# A minibinder against Hamiltosporidium guanylate kinase

Target sequence: MYVVISGPSGSGKSSVIKLLMANNTNIKFSISYTTRQKRCEEKENIDYHFVSKETFLEMVKQKRFVEYTLYNDNYYGTPFCEEHENEIIIFDLDRNGVKSLMNSGVKCLFIYIHCDVENLKERLYKRLGNSISQENLNDIEKRISRIEKDLEVFRKEDYDLVVENSDLYQTYKTVEEFILNK

Starting binder, 91 residues: SIEIRKMARLAEGLAYAARHAGEEPEPDQRLIMLAFVKQMQKLTRDPEILRLANKLERMILNGEDIEDVKRLFERVRHMFVRELEERERAQ

This is the structural model for those sequences.
Amino acid sequence: MYVVISGPSGSGKSSVIKLLMANNTNIKFSISYTTRQKRCEEKENIDYHFVSKETFLEMVKQKRFVEYTLYNDNYYGTPFCEEHENEIIIFDLDRNGVKSLMNSGVKCLFIYIHCDVENLKERLYKRLGNSISQENLNDIEKRISRIEKDLEVFRKEDYDLVVENSDLYQTYKTVEEFILNK
Amino acid sequence: SIEIRKMARLAEGLAYAARHAGEEPEPDQRLIMLAFVKQMQKLTRDPEILRLANKLERMILNGEDIEDVKRLFERVRHMFVRELEERERAQ
Repeated sequence: MYVVISGPSGSGKSSVIKLLMANNTNIKFSISYTTRQKRCEEKENIDYHFVSKETFLEMVKQKRFVEYTLYNDNYYGTPFCEEHENEIIIFDLDRNGVKSLMNSGVKCLFIYIHCDVENLKERLYKRLGNSISQENLNDIEKRISRIEKDLEVFRKEDYDLVVENSDLYQTYKTVEEFILNK
Repeated sequence: SIEIRKMARLAEGLAYAARHAGEEPEPDQRLIMLAFVKQMQKLTRDPEILRLANKLERMILNGEDIEDVKRLFERVRHMFVRELEERERAQ
């Protein structure tokens, strides 16, 4: 079964994904392919599948990608994954990837991790109280701007489940129960 | 065989999630690490890994310094992934 988990930057969706994987050995994450050169801190088949441009383009011809893009002369692609009986494949996709998968006709659950922007703003500024600097303030405002932009394009009706993440463990349990019951 | 694939998927999933656990806010890191500690306690056949996983659980639940927790976690995680790889090859 395919599951897409989406949400604005800072919503906690990546923490939810990690908790799902840690607690469920039948859940795996779809790791993207890239033609970009691996950096020394990165790990093959964990951060990305690093491949040649020629291999990537052959995969495009074989329709192996849910979505792919070209960015700074490098390709990035989210692959379709072979699913075995009772396996769950999680995709972390942006809005365009979500639309692409919806239009493909593939059976998938779409889950959105909603972020309470006002509570997130409050938490971000509270943390800053011990480390106030112009750089930290600028970083927080940039993160808030990205979150607000993500929320502008959100449409509740596109998703099978929308969860507000105010308590990570409860959010993870809600998502887990939803996935495992269907 | 089916068991070999399950061991490989387990090792891959644990490696991915553990590799990226440090990217989250500190409270999230503790919850993610605790989830892995519980998985290691359930699955390990190595008494030393079990002893260290139990110590990690106590450190996390007692709110000990995050850098001390992360240091021991990385050591135990590496030991556990190696155990899983050896068990996979033995099948």

The site centred on the target helix carrying S15, K18 and A22, with F29, I46 and L168 around it. The binder met it through helix 1, helix 2 and the loop between them. All structures were computed, and each effect came from comparing predicted interfaces, with nothing measured.

Mutations always refer to the binder. Each variant was built on, and compared with, the parent sequence, meaning the best design up to that point.

## Helices 1 and 2

The first variant was R5→P + L31→Q. In helix 1, R5 had only grazed target H84, while L31 in helix 2 had rested against target L168. Predicted binding was weaker, and the binder could not be placed reliably. Proline can disrupt a helix and glutamine is a poor partner for leucine, so either may have been responsible.

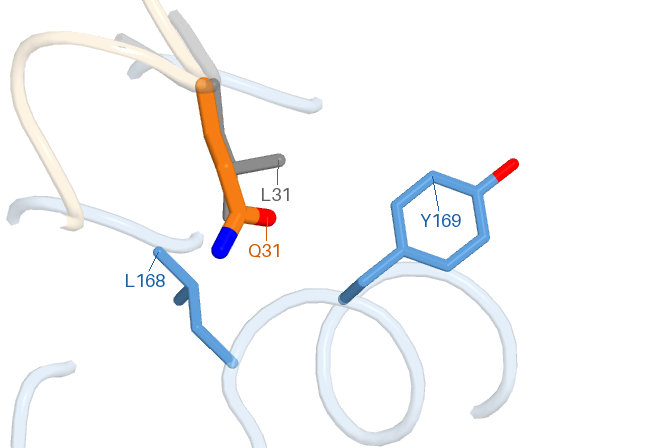
L31→Q near target L168 and Y169, with the old side chain in gray, the new one in orange and target residues in blue. The close-ups each come from a single predicted structure, whose polar contacts are dashed; a bond that most other predictions lack is treated as absent in the text.

In Y16→M + E24→Q, the helix 1 tyrosine had lain against target M21 and F29. The loop glutamate had hydrogen-bonded to target S14 and S15 and formed a salt bridge with K18. This variant was predicted to bind much more weakly, and its position was uncertain. Losing an aromatic ring, a negative charge or both could account for that.

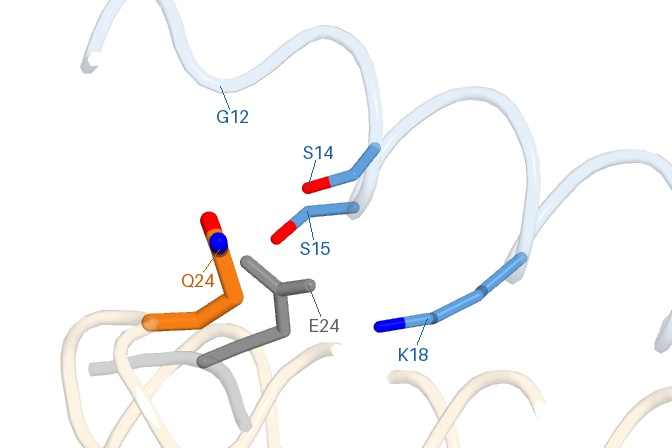
E24→Q with target G12, S14, S15 and K18, the variant overlaid on the parent's pose.

E12→K + I32→F changed a helix 1 glutamate with no consistent partner and a helix 2 isoleucine nestled against target S15, K18 and L19. The pair came out far behind in the prediction, with no dependable binding mode. Phenylalanine may have been too bulky there, or the new lysine may have been repelled by the target's own lysines.

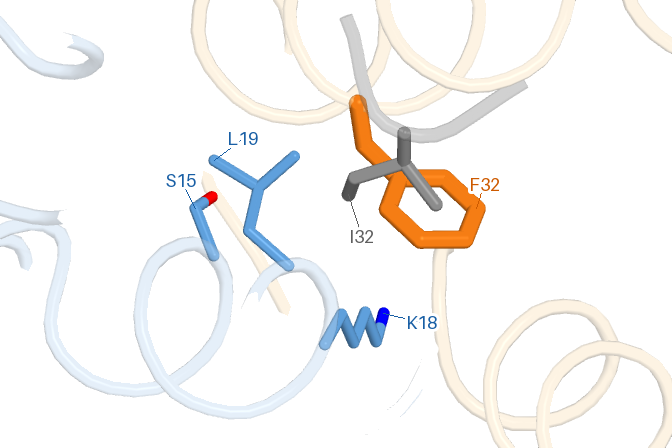
I32→F beside target S15, K18 and L19.

## The connecting loop and the start of helix 2

P25→D replaced a loop proline that had just brushed target R127. The variant was predicted to bind much more tightly and became the parent sequence. D25 formed a salt bridge with R127, and helix 1 gained contacts: binder E12 with target I31, binder A15 with target D47, and binder Y16 with target S14. Binder E24 lost its hydrogen bonds to the target serines. The charge pair may have helped, but removing the rigid proline may also have let the binder settle differently.

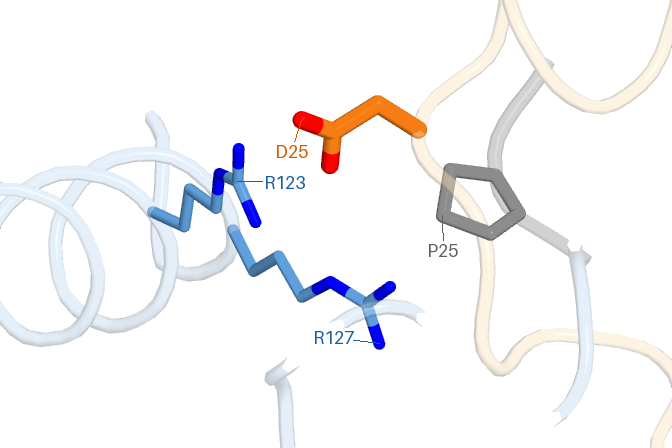
P25→D with target R123 and R127.

Next came D28→M + Q39→V, both in helix 2. D28 had touched target L168, and Q39 had lain against target A22, hydrogen-bonding to its backbone. Predicted binding was far weaker, and no trustworthy arrangement emerged. Valine cannot make that side-chain hydrogen bond and favors helices less, while an aspartate can stabilize the start of a helix, so both mutations were plausible causes.

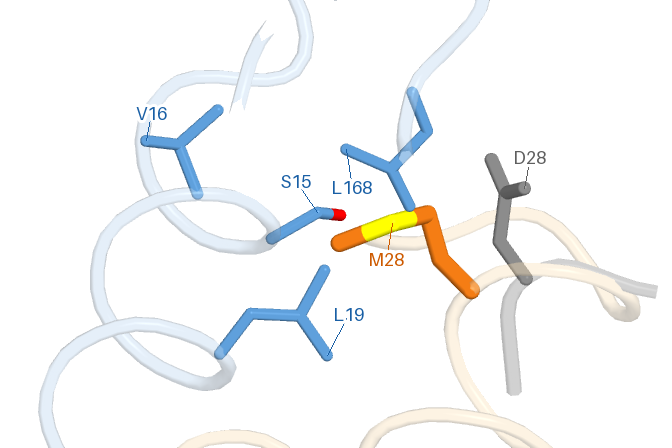
D28→M with target S15, V16, L19 and L168, the variant overlaid on the parent's pose.

## Helix 4

R82→E + L84→V altered two residues that had made no regular contact with the target. This variant was expected to be a stronger binder, and both mutations were carried forward. E82 formed a salt bridge with target K43, while V84 remained out of contact. Elsewhere, binder E24 regained its hydrogen bond to target S15, and binder R9 came near the like-charged target K28. Charge reversal opposite a lysine was the likeliest explanation, although it was not tested alone.

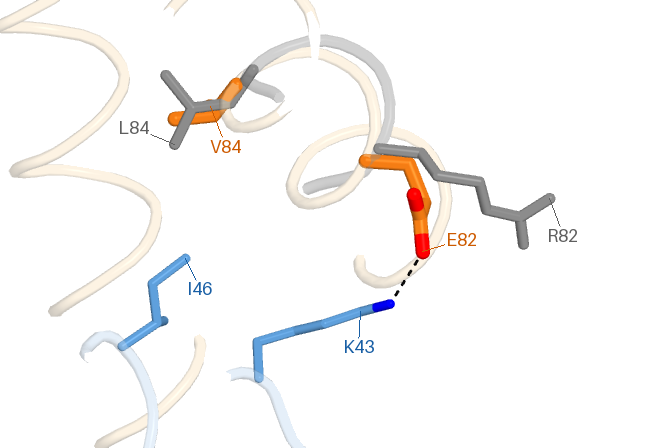
R82→E + L84→V with target K43 and I46.

## The rim and the end of helix 1

The following variant was D25→F + A35→S. In the current parent's model, D25 no longer had a consistent partner, and A35 in helix 2 only skimmed target L19, A22 and N23. Predicted binding was essentially unchanged, so the parent stayed. F25 leaned on target K126, S35 remained marginal, and binder I32 lost touch with target L168. The R127 salt bridge thus appeared dispensable, and the earlier gain may have owed more to removing proline.

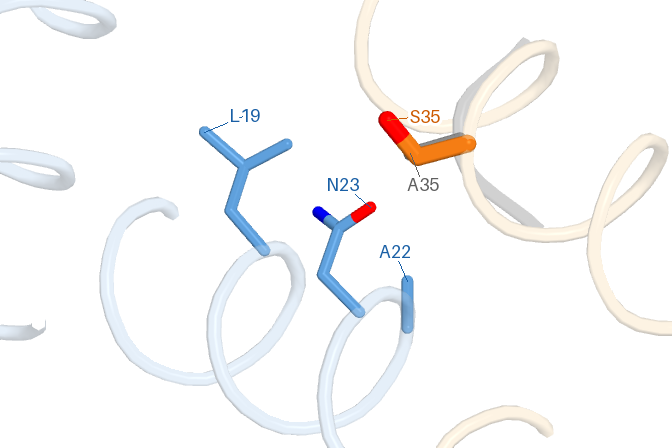
A35→S beside target L19, A22 and N23.

K6→M changed a helix 1 lysine that had rested on target T25. The variant came out level in the prediction and was not kept. Methionine made the same contact, suggesting that it did not depend on the positive charge.

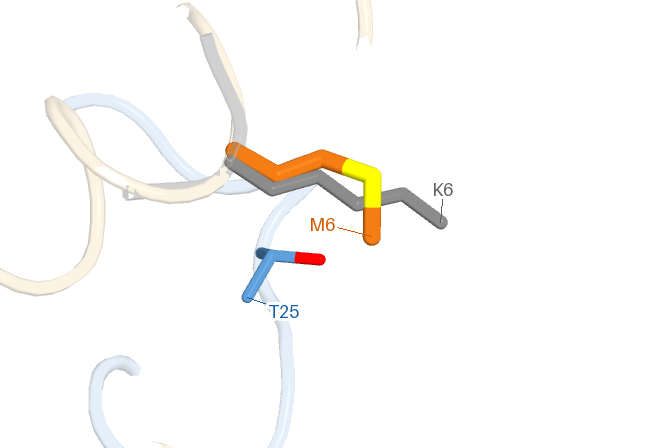
K6→M next to target T25.

With H20→K, the mutation fell on a helix 1 histidine that had touched target S14 and hydrogen-bonded through its own backbone to K18. The variant was predicted to bind about as well as the parent, which was retained. Lysine preserved both interactions, probably because a backbone hydrogen bond needs no particular side chain.

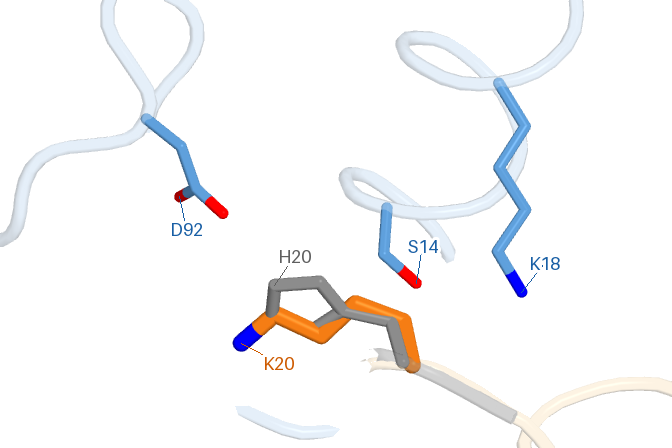
H20→K with target S14, K18 and D92.

K6→S + Q39→Y involved two residues that had both contacted target T25, with Q39 also bonded to the backbone of target A22. It was predicted to bind much worse. S6 still reached T25, and Y39 lay against target N23 and T25 without the hydrogen bond. Binder E24 also sat less closely against target S15. A large ring may have fitted this polar edge poorly, though the shorter residue at position 6 could have contributed.

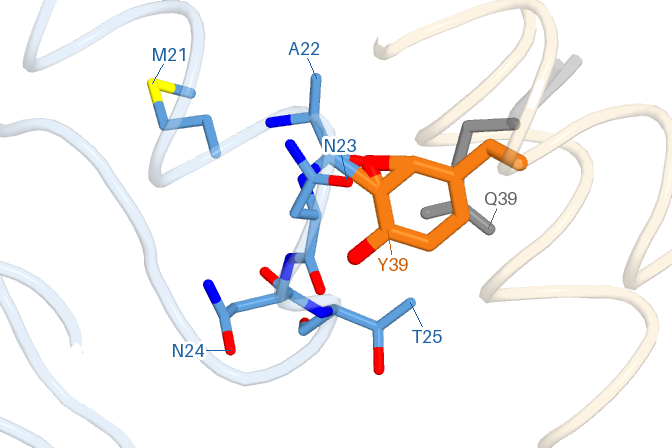
Q39→Y with target M21, A22, N23, N24 and T25.

## Around target F29 and K18

In the parent for E12→I + F36→Y, E12 had touched target I31 and hydrogen-bonded to the backbone of F29. Binder F36, in helix 2, had covered target K18 and A22. The variant came out ahead in the prediction and became the new parent sequence.

I12 fitted among target M21, F29, I31 and I46, a hydrophobic patch that probably suited it better than a carboxylate. Y36 kept the ring's contacts and added a hydrogen bond to the backbone of target K18. Binder R9 traded its contact with target T25 and its charge clash with K28 for a backbone bond to N26, while binder L10 reached T25. Either mutation, or both, could have supplied the gain.

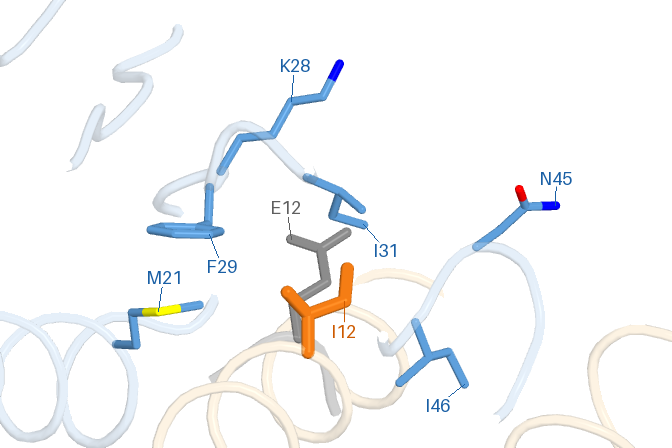
E12→I among target M21, K28, F29, I31, N45 and I46.

Y16→F + Q39→N followed. Y16 had sat among target S14, I17, K18 and F29 and hydrogen-bonded to D92, while Q39 now only grazed target A22, N23 and T25. Predicted binding hardly moved, and neither mutation was adopted. F16 lost D92 but kept the other contacts, and N39 hydrogen-bonded to target N23 and the backbone of A22. Either the tyrosine hydroxyl mattered little or the new bonds offset its loss.

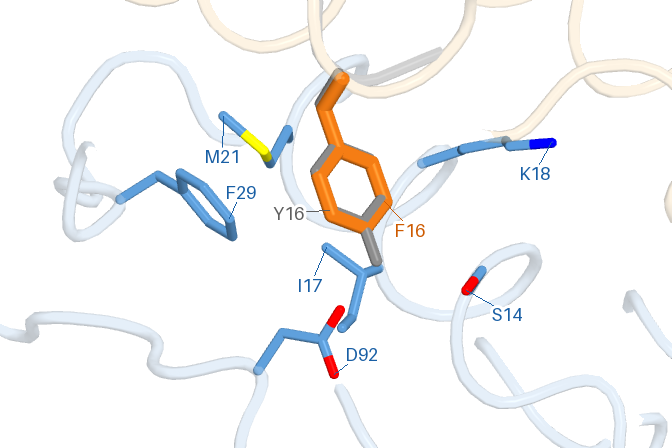
Y16→F with target S14, I17, K18, M21, F29 and D92.

## The loop and helix 2

E23→D + A35→S shortened a loop glutamate that had hydrogen-bonded to target S14 and replaced the alanine lying loosely by target L19, A22 and N23. The variant was expected to be a comparable binder, leaving the parent in place. D23 kept the bond and S35 made only glancing contact, though binder L31 lost touch with target L168. Either acid seemed able to serve the serine.

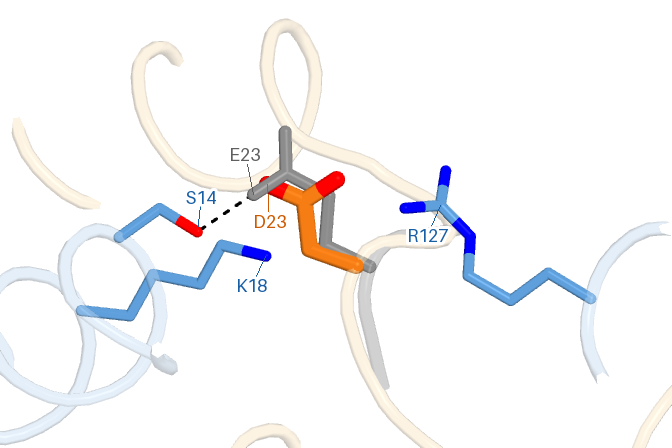
E23→D with target S14, K18 and R127.

E24→R + Y36→A changed two partners of target K18. E24 had formed a salt bridge with it and a hydrogen bond with target S15, while Y36 had bonded to its backbone and covered both it and A22. The variant was predicted to bind far more weakly. R24 touched target G12 and S15 but approached the positive R123, and A36 scarcely reached A22. Binder L10 lost target A22 and T25, and binder I12 lost M21. Charge repulsion and the missing ring probably both counted, but their effects could not be separated.

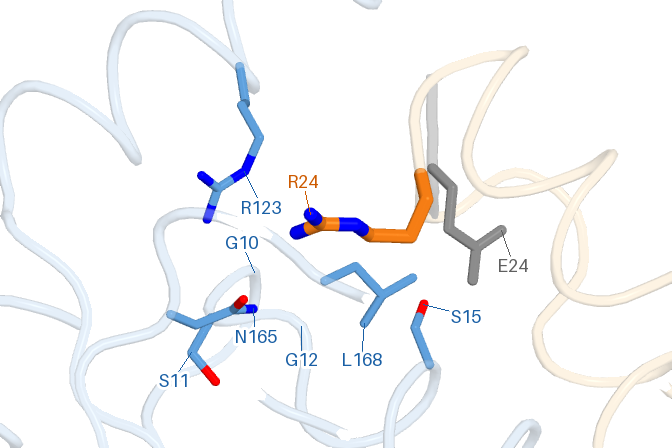
E24→R with target G10, S11, G12, S15, R123, N165 and L168.

L31→W enlarged a helix 2 leucine that had rested against target L19, L168 and Y169. Predicted binding was about the same, and the mutation was not retained. W31 kept those partners and reached target Y172, and binder R9 gained contact with target N26. However, binder L10 lost target A22 and T25, and binder I32 lost L168, so gains and losses may have cancelled.

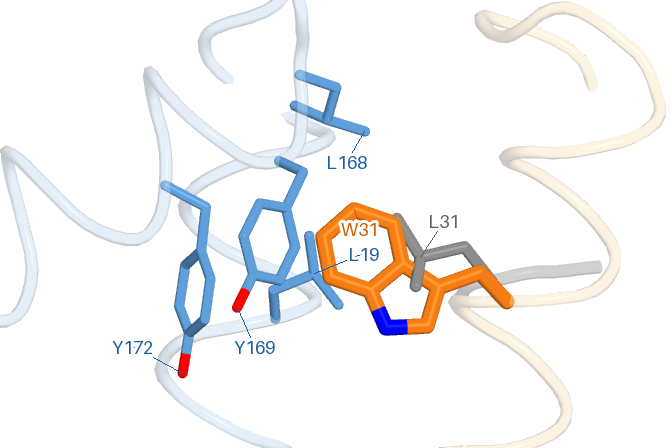
L31→W with target L19, L168, Y169 and Y172.

## The resulting interface

The best design carried E12→I + P25→D + F36→Y + R82→E + L84→V. It was predicted to bind much more tightly than the starting binder, with a confidently modelled interface.

Final sequence: SIEIRKMARLAIGLAYAARHAGEEDEPDQRLIMLAYVKQMQKLTRDPEILRLANKLERMILNGEDIEDVKRLFERVRHMFVEEVEERERAQ

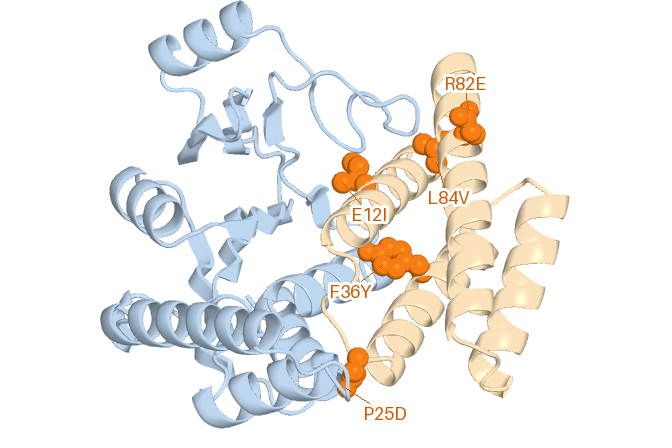
The final complex, with the target in pale blue, the binder in pale orange and side chains that differ from the start as orange spheres.

The predictions favored a hydrophobic core on helices 1 and 2. This meant isoleucine at binder position 12 for the patch around target F29, an aromatic ring at 16, leucine or tryptophan at 31 facing target L168, and isoleucine at 32. Target K18 was best served by a glutamate at binder position 24 and a tyrosine at 36.

At the edges, the favored binder residues were an acid at 23 for target S14, an amide at 39 near target A22, and a glutamate at 82 for target K43. Binder positions 20 and 35 tolerated the substitutions tried, and position 6 accepted methionine.

The predictions argued most directly against proline at binder position 25. Other warnings came from paired mutations and were less certain: removing the charge at 24 or the ring at 16 or 36, placing proline in helix 1 or lysine at 12, making 31 polar, enlarging 32, and putting methionine at 28 or valine or tyrosine at 39.